Mutating a minibinder against GrpB

The target is the glutamate-rich protein GrpB from Bacilli.

Target sequence: MTRKITVVPPQKSWAKQYEQEKIRLKEIFTRQIIDIHHIGSTAIKNCQSKPVIDILLVVKEIQSVDMHNQEMQKNGYECLGENGISGRRFFSKGGDNRSHHLHVFQEGNPEIHRHLLFRNFMNSHLEEAIAYSQLKVELANKFAYDAESYSVGKDEFIKNIDQKAQKWYDKIR

Starting binder sequence: MLSLEEQLREAMDALEDGLDDMPPDKREEVREALREAREVLEAFERGRREFTEEERAALRRLERFREIMGRLFSPQ

Here is the predicted structure of the unmutated complex.
């Protein structure tokens, strides 16, 4: 089934939704958790996004995550393995009415730094957050039922932001 | 460095796990690519040690579909 891409203004409730789910995830993964973060566009001020909370969970060993699949299912998650990103475990909550995406990485995975830096850079650079928001609105209007074209349309902007964010990080650290 | 056999298995595993979440217009293409990859893997298990150019093209097709999945379900 092809879902309509919907991009909405920032919601104050998103931070609370993240904090509530963080508590549940800590109970499931317990001692394996090194860190847990709110990432993606719902963690960026002044950026419209799909209303799906992206969560980054850092664990000691990625293969051990698979032992929690039954407990994740009991908590409303689909367990989707790597789902196209090597070294990830991906979980989706809410079925057809998606509410949360969980991205689990092993400590030391460079994706962790990249996603945290993207979030932090965008929260420190208002004009870039607004530009990304406008781009997503335009892409959602143009490709409302074409998720691949929507995602491809963001690629160059995201790559450019990753480069700027790394330069910014190197200056301030 | 992973061997070609190991790379093929990783690509197949990633795609099989996410197949039902793939856009419907991509699912049959991915199923066909997975079928081709399984034939390559079975030939390898029967003792074949090198991949033909056709089999290397199948690996590249699987990797392209992995890239599409990663893009669709990236946090960005």
């Amino acid at each position: 089934m092809t879902r309509k891409i919907t991009v909405v203004p920032p919601q104050k409730s998103w931070a609370k939704q993240y904090e509530q789910e963080k508590i549940r995830l800590k109970e499931i993964f317990t001692r394996q958790i090194i860190d847990i973060h709110h990432i993606g566009s719902t963690a960026i001020k002044n950026c419209q996004s799909k209303p799906v909370i992206d969560i980054l969970l850092v664990v000691k060993e990625i293969q051990s995550v698979d032992m929690h699949n039954q407990e994740m299912q009991k908590n409303g998650y689909e367990c989707l393995g790597e789902n196209g990103i090597s070294g990830r475990r991906f979980f989706s909550k809410g079925g057809d009415n998606r509410s949360h995406h969980l991205h689990v990485f092993q400590e030391g995975n460079p994706e962790i730094h990249r996603h945290l830096l993207f979030r932090n850079f965008m929260n420190s650079h208002l004009e870039e957050a607004i530009a990304y928001s406008q781009l997503k609105v335009e892409l959602a209007n143009k490709f409302a039922y074409d998720a691949e074209s929507y995602s491809v349309g963001k690629d160059e902007f995201i790559k450019n932001i990753d480069q700027k964010a790394q330069k910014w990080y190197d200056k301030i650290r | 460095m992973l061997s070609l056999e190991e790379q093929l298995r990783e690509a197949m595993d990633a795609l099989e796990d996410g197949l039902d979440d793939m856009p419907p217009d991509k699912r049959e293409e991915v199923r066909e690519a997975l079928r081709e990859a399984r034939e390559v893997l079975e030939a390898f298990e029967r003792g074949r040690r090198e991949f033909t150019e056709e089999e290397r093209a199948a690996l590249r097709r699987l990797e392209r579909f992995r890239e599409i999945m990663g893009r669709l379900f990236s946090p960005q």

All structures and effects on binding described here are computed, not measured.

The first step, A14D in the binder's first helix, ranks far better than the starting design. Ala14 only grazes the target's Glu82 and Asn83. Asp14 rests against both and hydrogen-bonds to the target backbone at Asn83 and Gly84, while binder Arg66 gains a salt bridge to Glu82. These gains apparently outweigh the cost of placing a carboxylate near the negative Glu82. This design becomes the reference, the best so far, on which the next mutation is made.

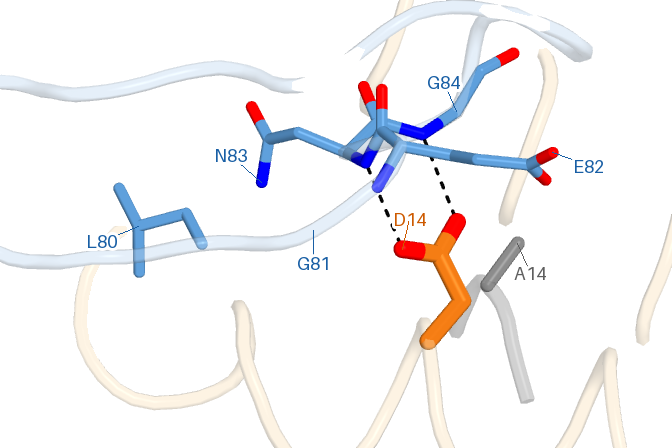
A14D, with the old side chain in gray, the new one in orange and target residues Leu80 to Gly84 in blue. Each close-up shows one of several predicted models, with close polar atoms joined by dashes; the text follows the consensus of the predictions, so the two can differ.

M69S, in the third helix, ranks far worse than the reference. Met69 lies against target Asn83, whereas Ser69 makes no lasting contact and the binder sits differently on the target. Serine is probably too short to supply the packing that helps hold the helix in place, and Met69 stays.

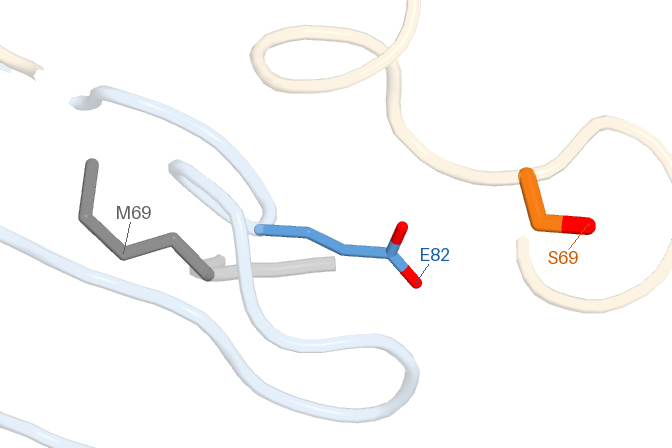
M69S near target Glu82, with the two binders superimposed.

Back in the first helix, D14N is predicted to weaken binding. Asn14 trades the aspartate's hydrogen bonds to the target backbone at Asn83 and Gly84 for bonds to Asn83 and the backbone of Leu80. Binder Glu10 picks up contacts with target Gly81 and Glu82, but binder Arg66 loses its salt bridge and Met69 its packing. Removing the charge should ease repulsion from Glu82, yet the rearrangement seems to cost more. Asp14 is retained.

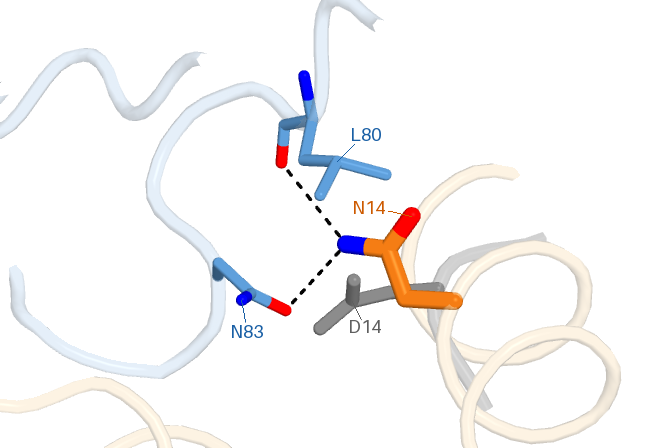
D14N beside target Leu80 and Asn83, with the two binders superimposed.

Q76E, at the binder's C-terminus, ranks about level with the reference. Gln76 leans on target Ile158. Glu76 keeps that contact and adds others on the target: a salt bridge to Arg114, packing against Phe118 and hydrogen bonds to Ser41, His115 and Tyr132. Nearby, binder Phe73 and Pro75 gain contacts, although Phe73 loses its backbone hydrogen bond to target Arg88. A richer set of contacts need not mean a better design, and the mutation is not kept.

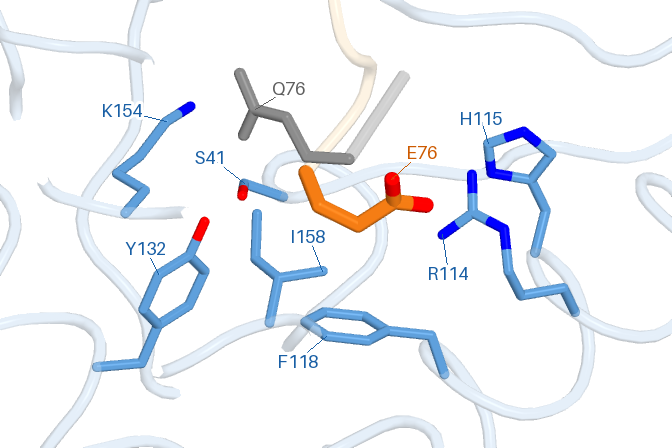
Q76E among target residues including Ser41, Arg114, His115, Phe118 and Ile158.

In the same terminal loop, S74K ranks far worse. Ser74 only brushes the target's Ile85, Arg88, His103 and His115, and with lysine the binder can no longer be placed reliably. There are thus no new contacts to interpret, though a long cation may fit poorly in a confined spot beside Arg88. The reference keeps serine.

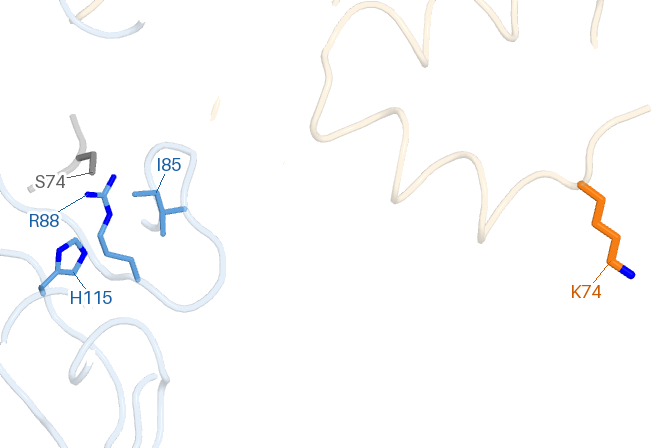
S74K overlaid on the reference pose, with target Ile85, Arg88 and His115.

A large loss in binding is predicted for R66N, in the third helix. Arg66 forms a salt bridge with target Glu82 and lies against Gly84, while the variant yields no trustworthy model of the complex. A short, neutral amide cannot replace that ion pair, which plausibly helps anchor the binder on this target loop. The mutation is dropped.

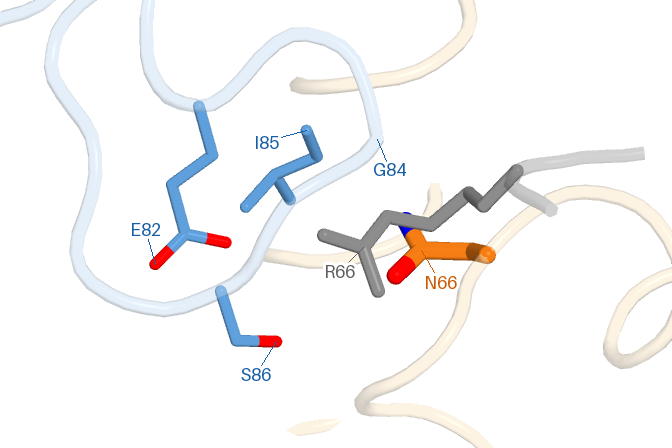
R66N overlaid on the reference pose, with target Glu82, Gly84, Ile85 and Ser86.

The next step, P75I in the terminal loop, ranks far worse. Proline and isoleucine both nestle against the target's Ile39, His103 and His115, so the contacts do not explain the result. Proline's ring restricts the backbone and may hold the loop in a suitable shape. Pro75 remains.

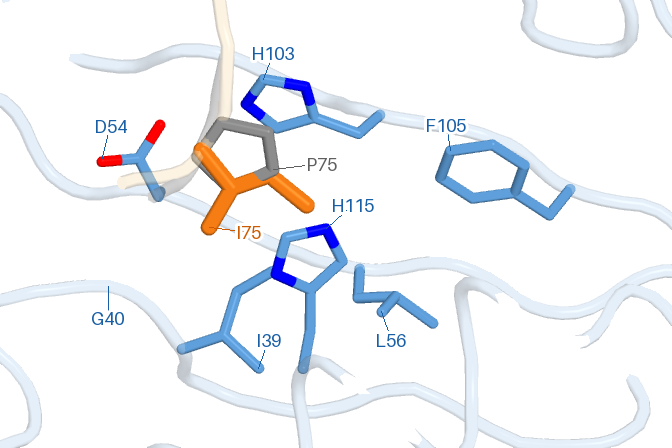
P75I surrounded by target residues including Ile39, His103 and His115.

F73W, at the end of the third helix, ranks worse. Like Phe73, Trp73 makes a backbone hydrogen bond to target Arg88 and touches Phe90, and its larger ring also reaches the target's Arg98 and His101. The added contact brings no benefit, perhaps because the indole is an awkward fit, so phenylalanine stays.

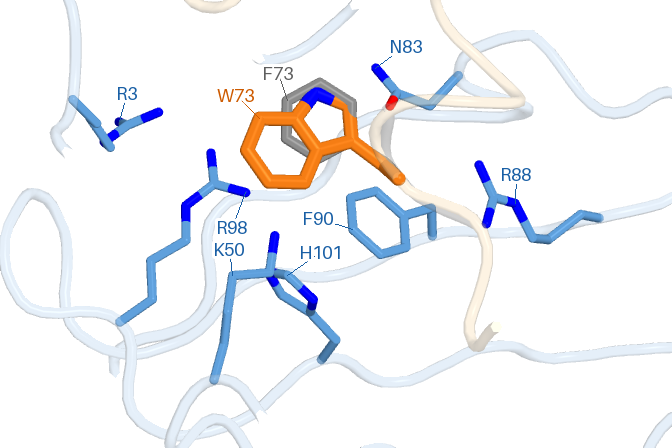
F73W with target residues including Arg88, Phe90, Arg98 and His101.

On the same helix, R71Y is predicted to weaken binding greatly. Arg71 stretches across Ser151 and Val152 of a target helix and pairs with its Asp155. Tyr71 touches Val152 and Asp155 but cannot form the salt bridge. Loss of the complementary charge is the likely cause, and the reference is unchanged.

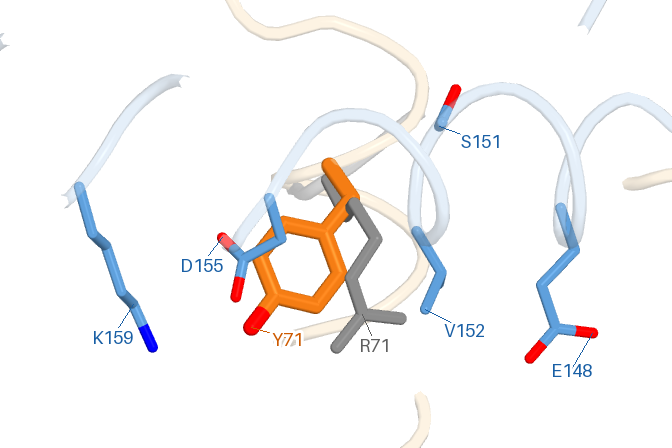
R71Y facing target residues including Ser151, Val152 and Asp155.

K26R, in the second helix, ranks better. Lysine and arginine each form a salt bridge with target Glu148, so the contacts show no clear reason for the gain. Arginine's broad guanidinium group may meet the carboxylate with better hydrogen-bond geometry. The reference now carries A14D and K26R.

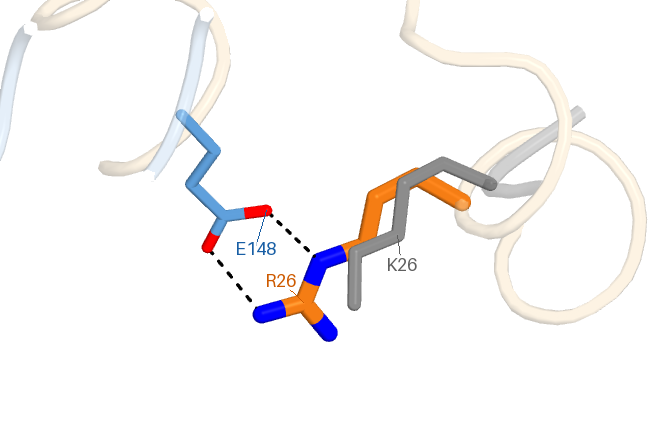
K26R opposite target Glu148.

With D17I, in the first helix, binding is predicted to strengthen. Asp17 scarcely meets target Leu80, whereas Ile17 settles against it. A branched hydrocarbon is a natural partner for leucine, and covering this nonpolar surface probably accounts for the gain. D17I joins A14D and K26R in the reference.

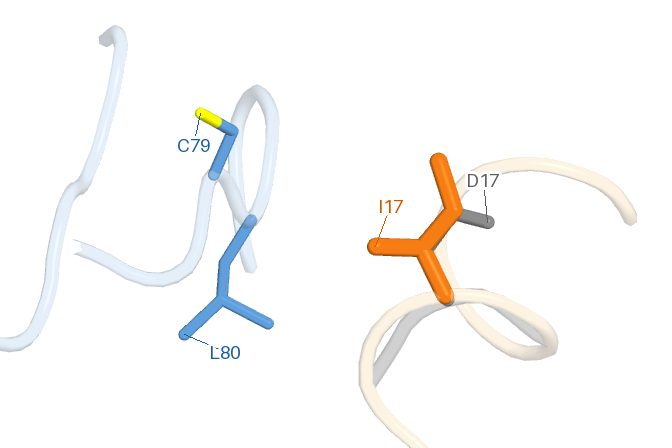
D17I next to target Cys79 and Leu80.

R66K ranks worse than this new reference. Lys66 preserves the arginine's contact with target Gly84 but loses the salt bridge to Glu82. Taken with R66N, this suggests that the position needs arginine's reach and shape as well as a positive charge. Arg66 is kept.

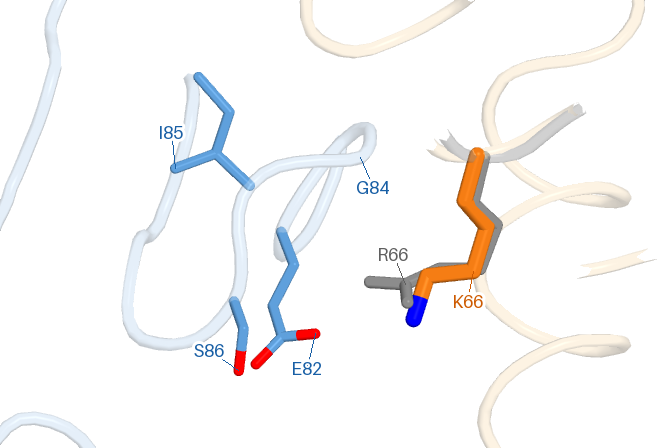
R66K alongside target Glu82, Gly84, Ile85 and Ser86.

Q76F leaves the ranking essentially unchanged. In the current reference, Gln76 touches target Phe118 and Ile158 and makes a backbone hydrogen bond to Lys154. Phe76 preserves all of this and also meets the target's Arg114 and His115. Since amide, acidic and aromatic side chains fare alike, the terminal position appears tolerant. Glutamine stays.

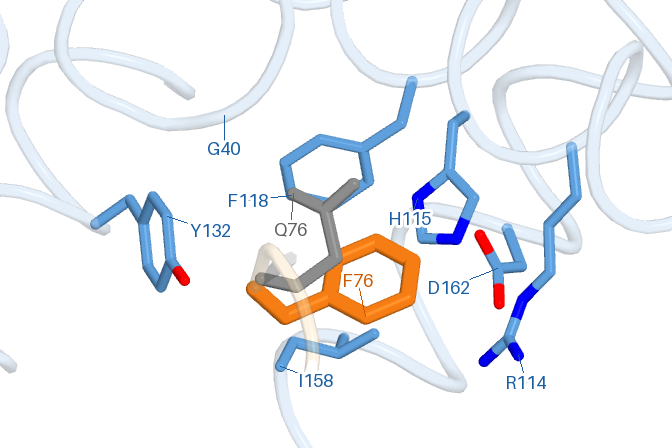
Q76F among target residues including Arg114, His115, Phe118 and Ile158.

M69L ranks about the same as the reference and is not adopted. Leu69 sits against target Asn83 just as Met69 does. Set beside the serine variant, this implies that the site needs enough nonpolar bulk to reach the target, which either methionine or leucine can provide.

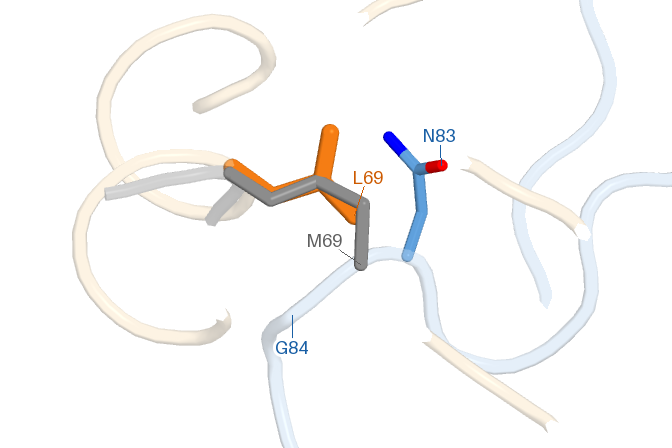
M69L beside target Asn83 and Gly84.

L72K, in the third helix, ranks far worse. Leu72 is tucked against the target's Ala147 and Glu148. Lys72 finds no stable partner, despite the acidic Glu148, and the binder shifts to another pose. Burying a charge where leucine packed is presumably too costly, and the mutation is discarded.

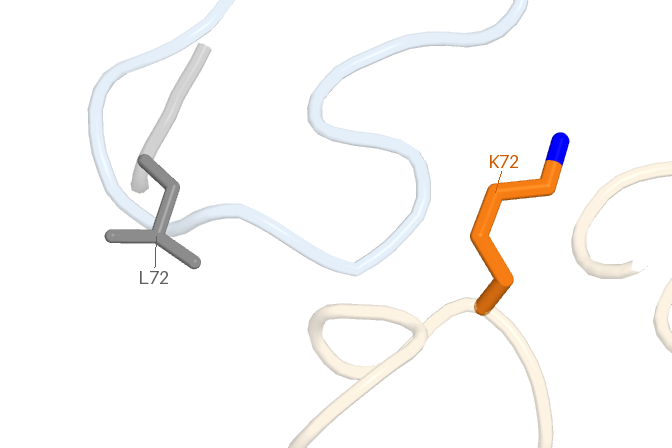
L72K, with the two binders superimposed.

The best design overall carries A14D, D17I and K26R. It ranks far better than the starting design, and its interface is predicted with confidence.

Final binder sequence: MLSLEEQLREAMDDLEIGLDDMPPDRREEVREALREAREVLEAFERGRREFTEEERAALRRLERFREIMGRLFSPQ

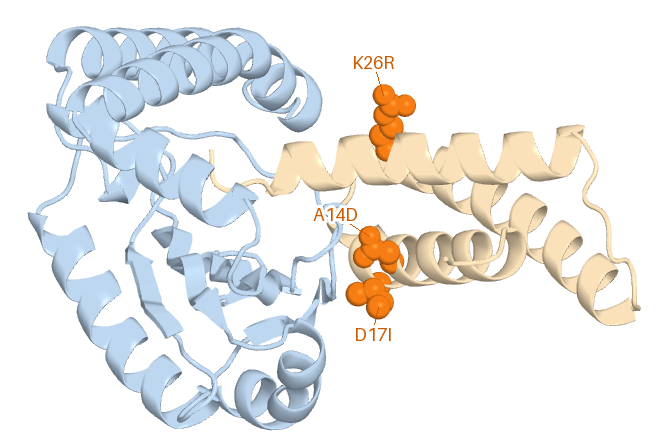
The final complex, with the target in pale blue, the binder in pale orange and the side chains from A14D, D17I and K26R as orange spheres.

The predictions favor a binder that grips the GrpB segment from Leu80 to Gly84. On the binder, this calls for aspartate at position 14 to accept backbone hydrogen bonds, a nonpolar residue such as isoleucine at 17 to cover Leu80, arginine at 66 to pair with Glu82, and methionine or leucine at 69 against Asn83. Along the target's helical stretch from Ala147 to Asp155, they favor binder arginines at 26 and 71, opposite Glu148 and Asp155, with leucine at 72 for packing. Near its C-terminus, the binder does best with Phe73 against target Phe90, the small Ser74, and Pro75 against target Ile39, His103 and His115, while position 76 accepts varied side chains.

The changes to avoid, by these predictions, are lysine at binder position 72 or 74, a short polar residue at 69, a larger ring at 73, neutralizing Asp14, and giving up Arg66, Arg71 or Pro75.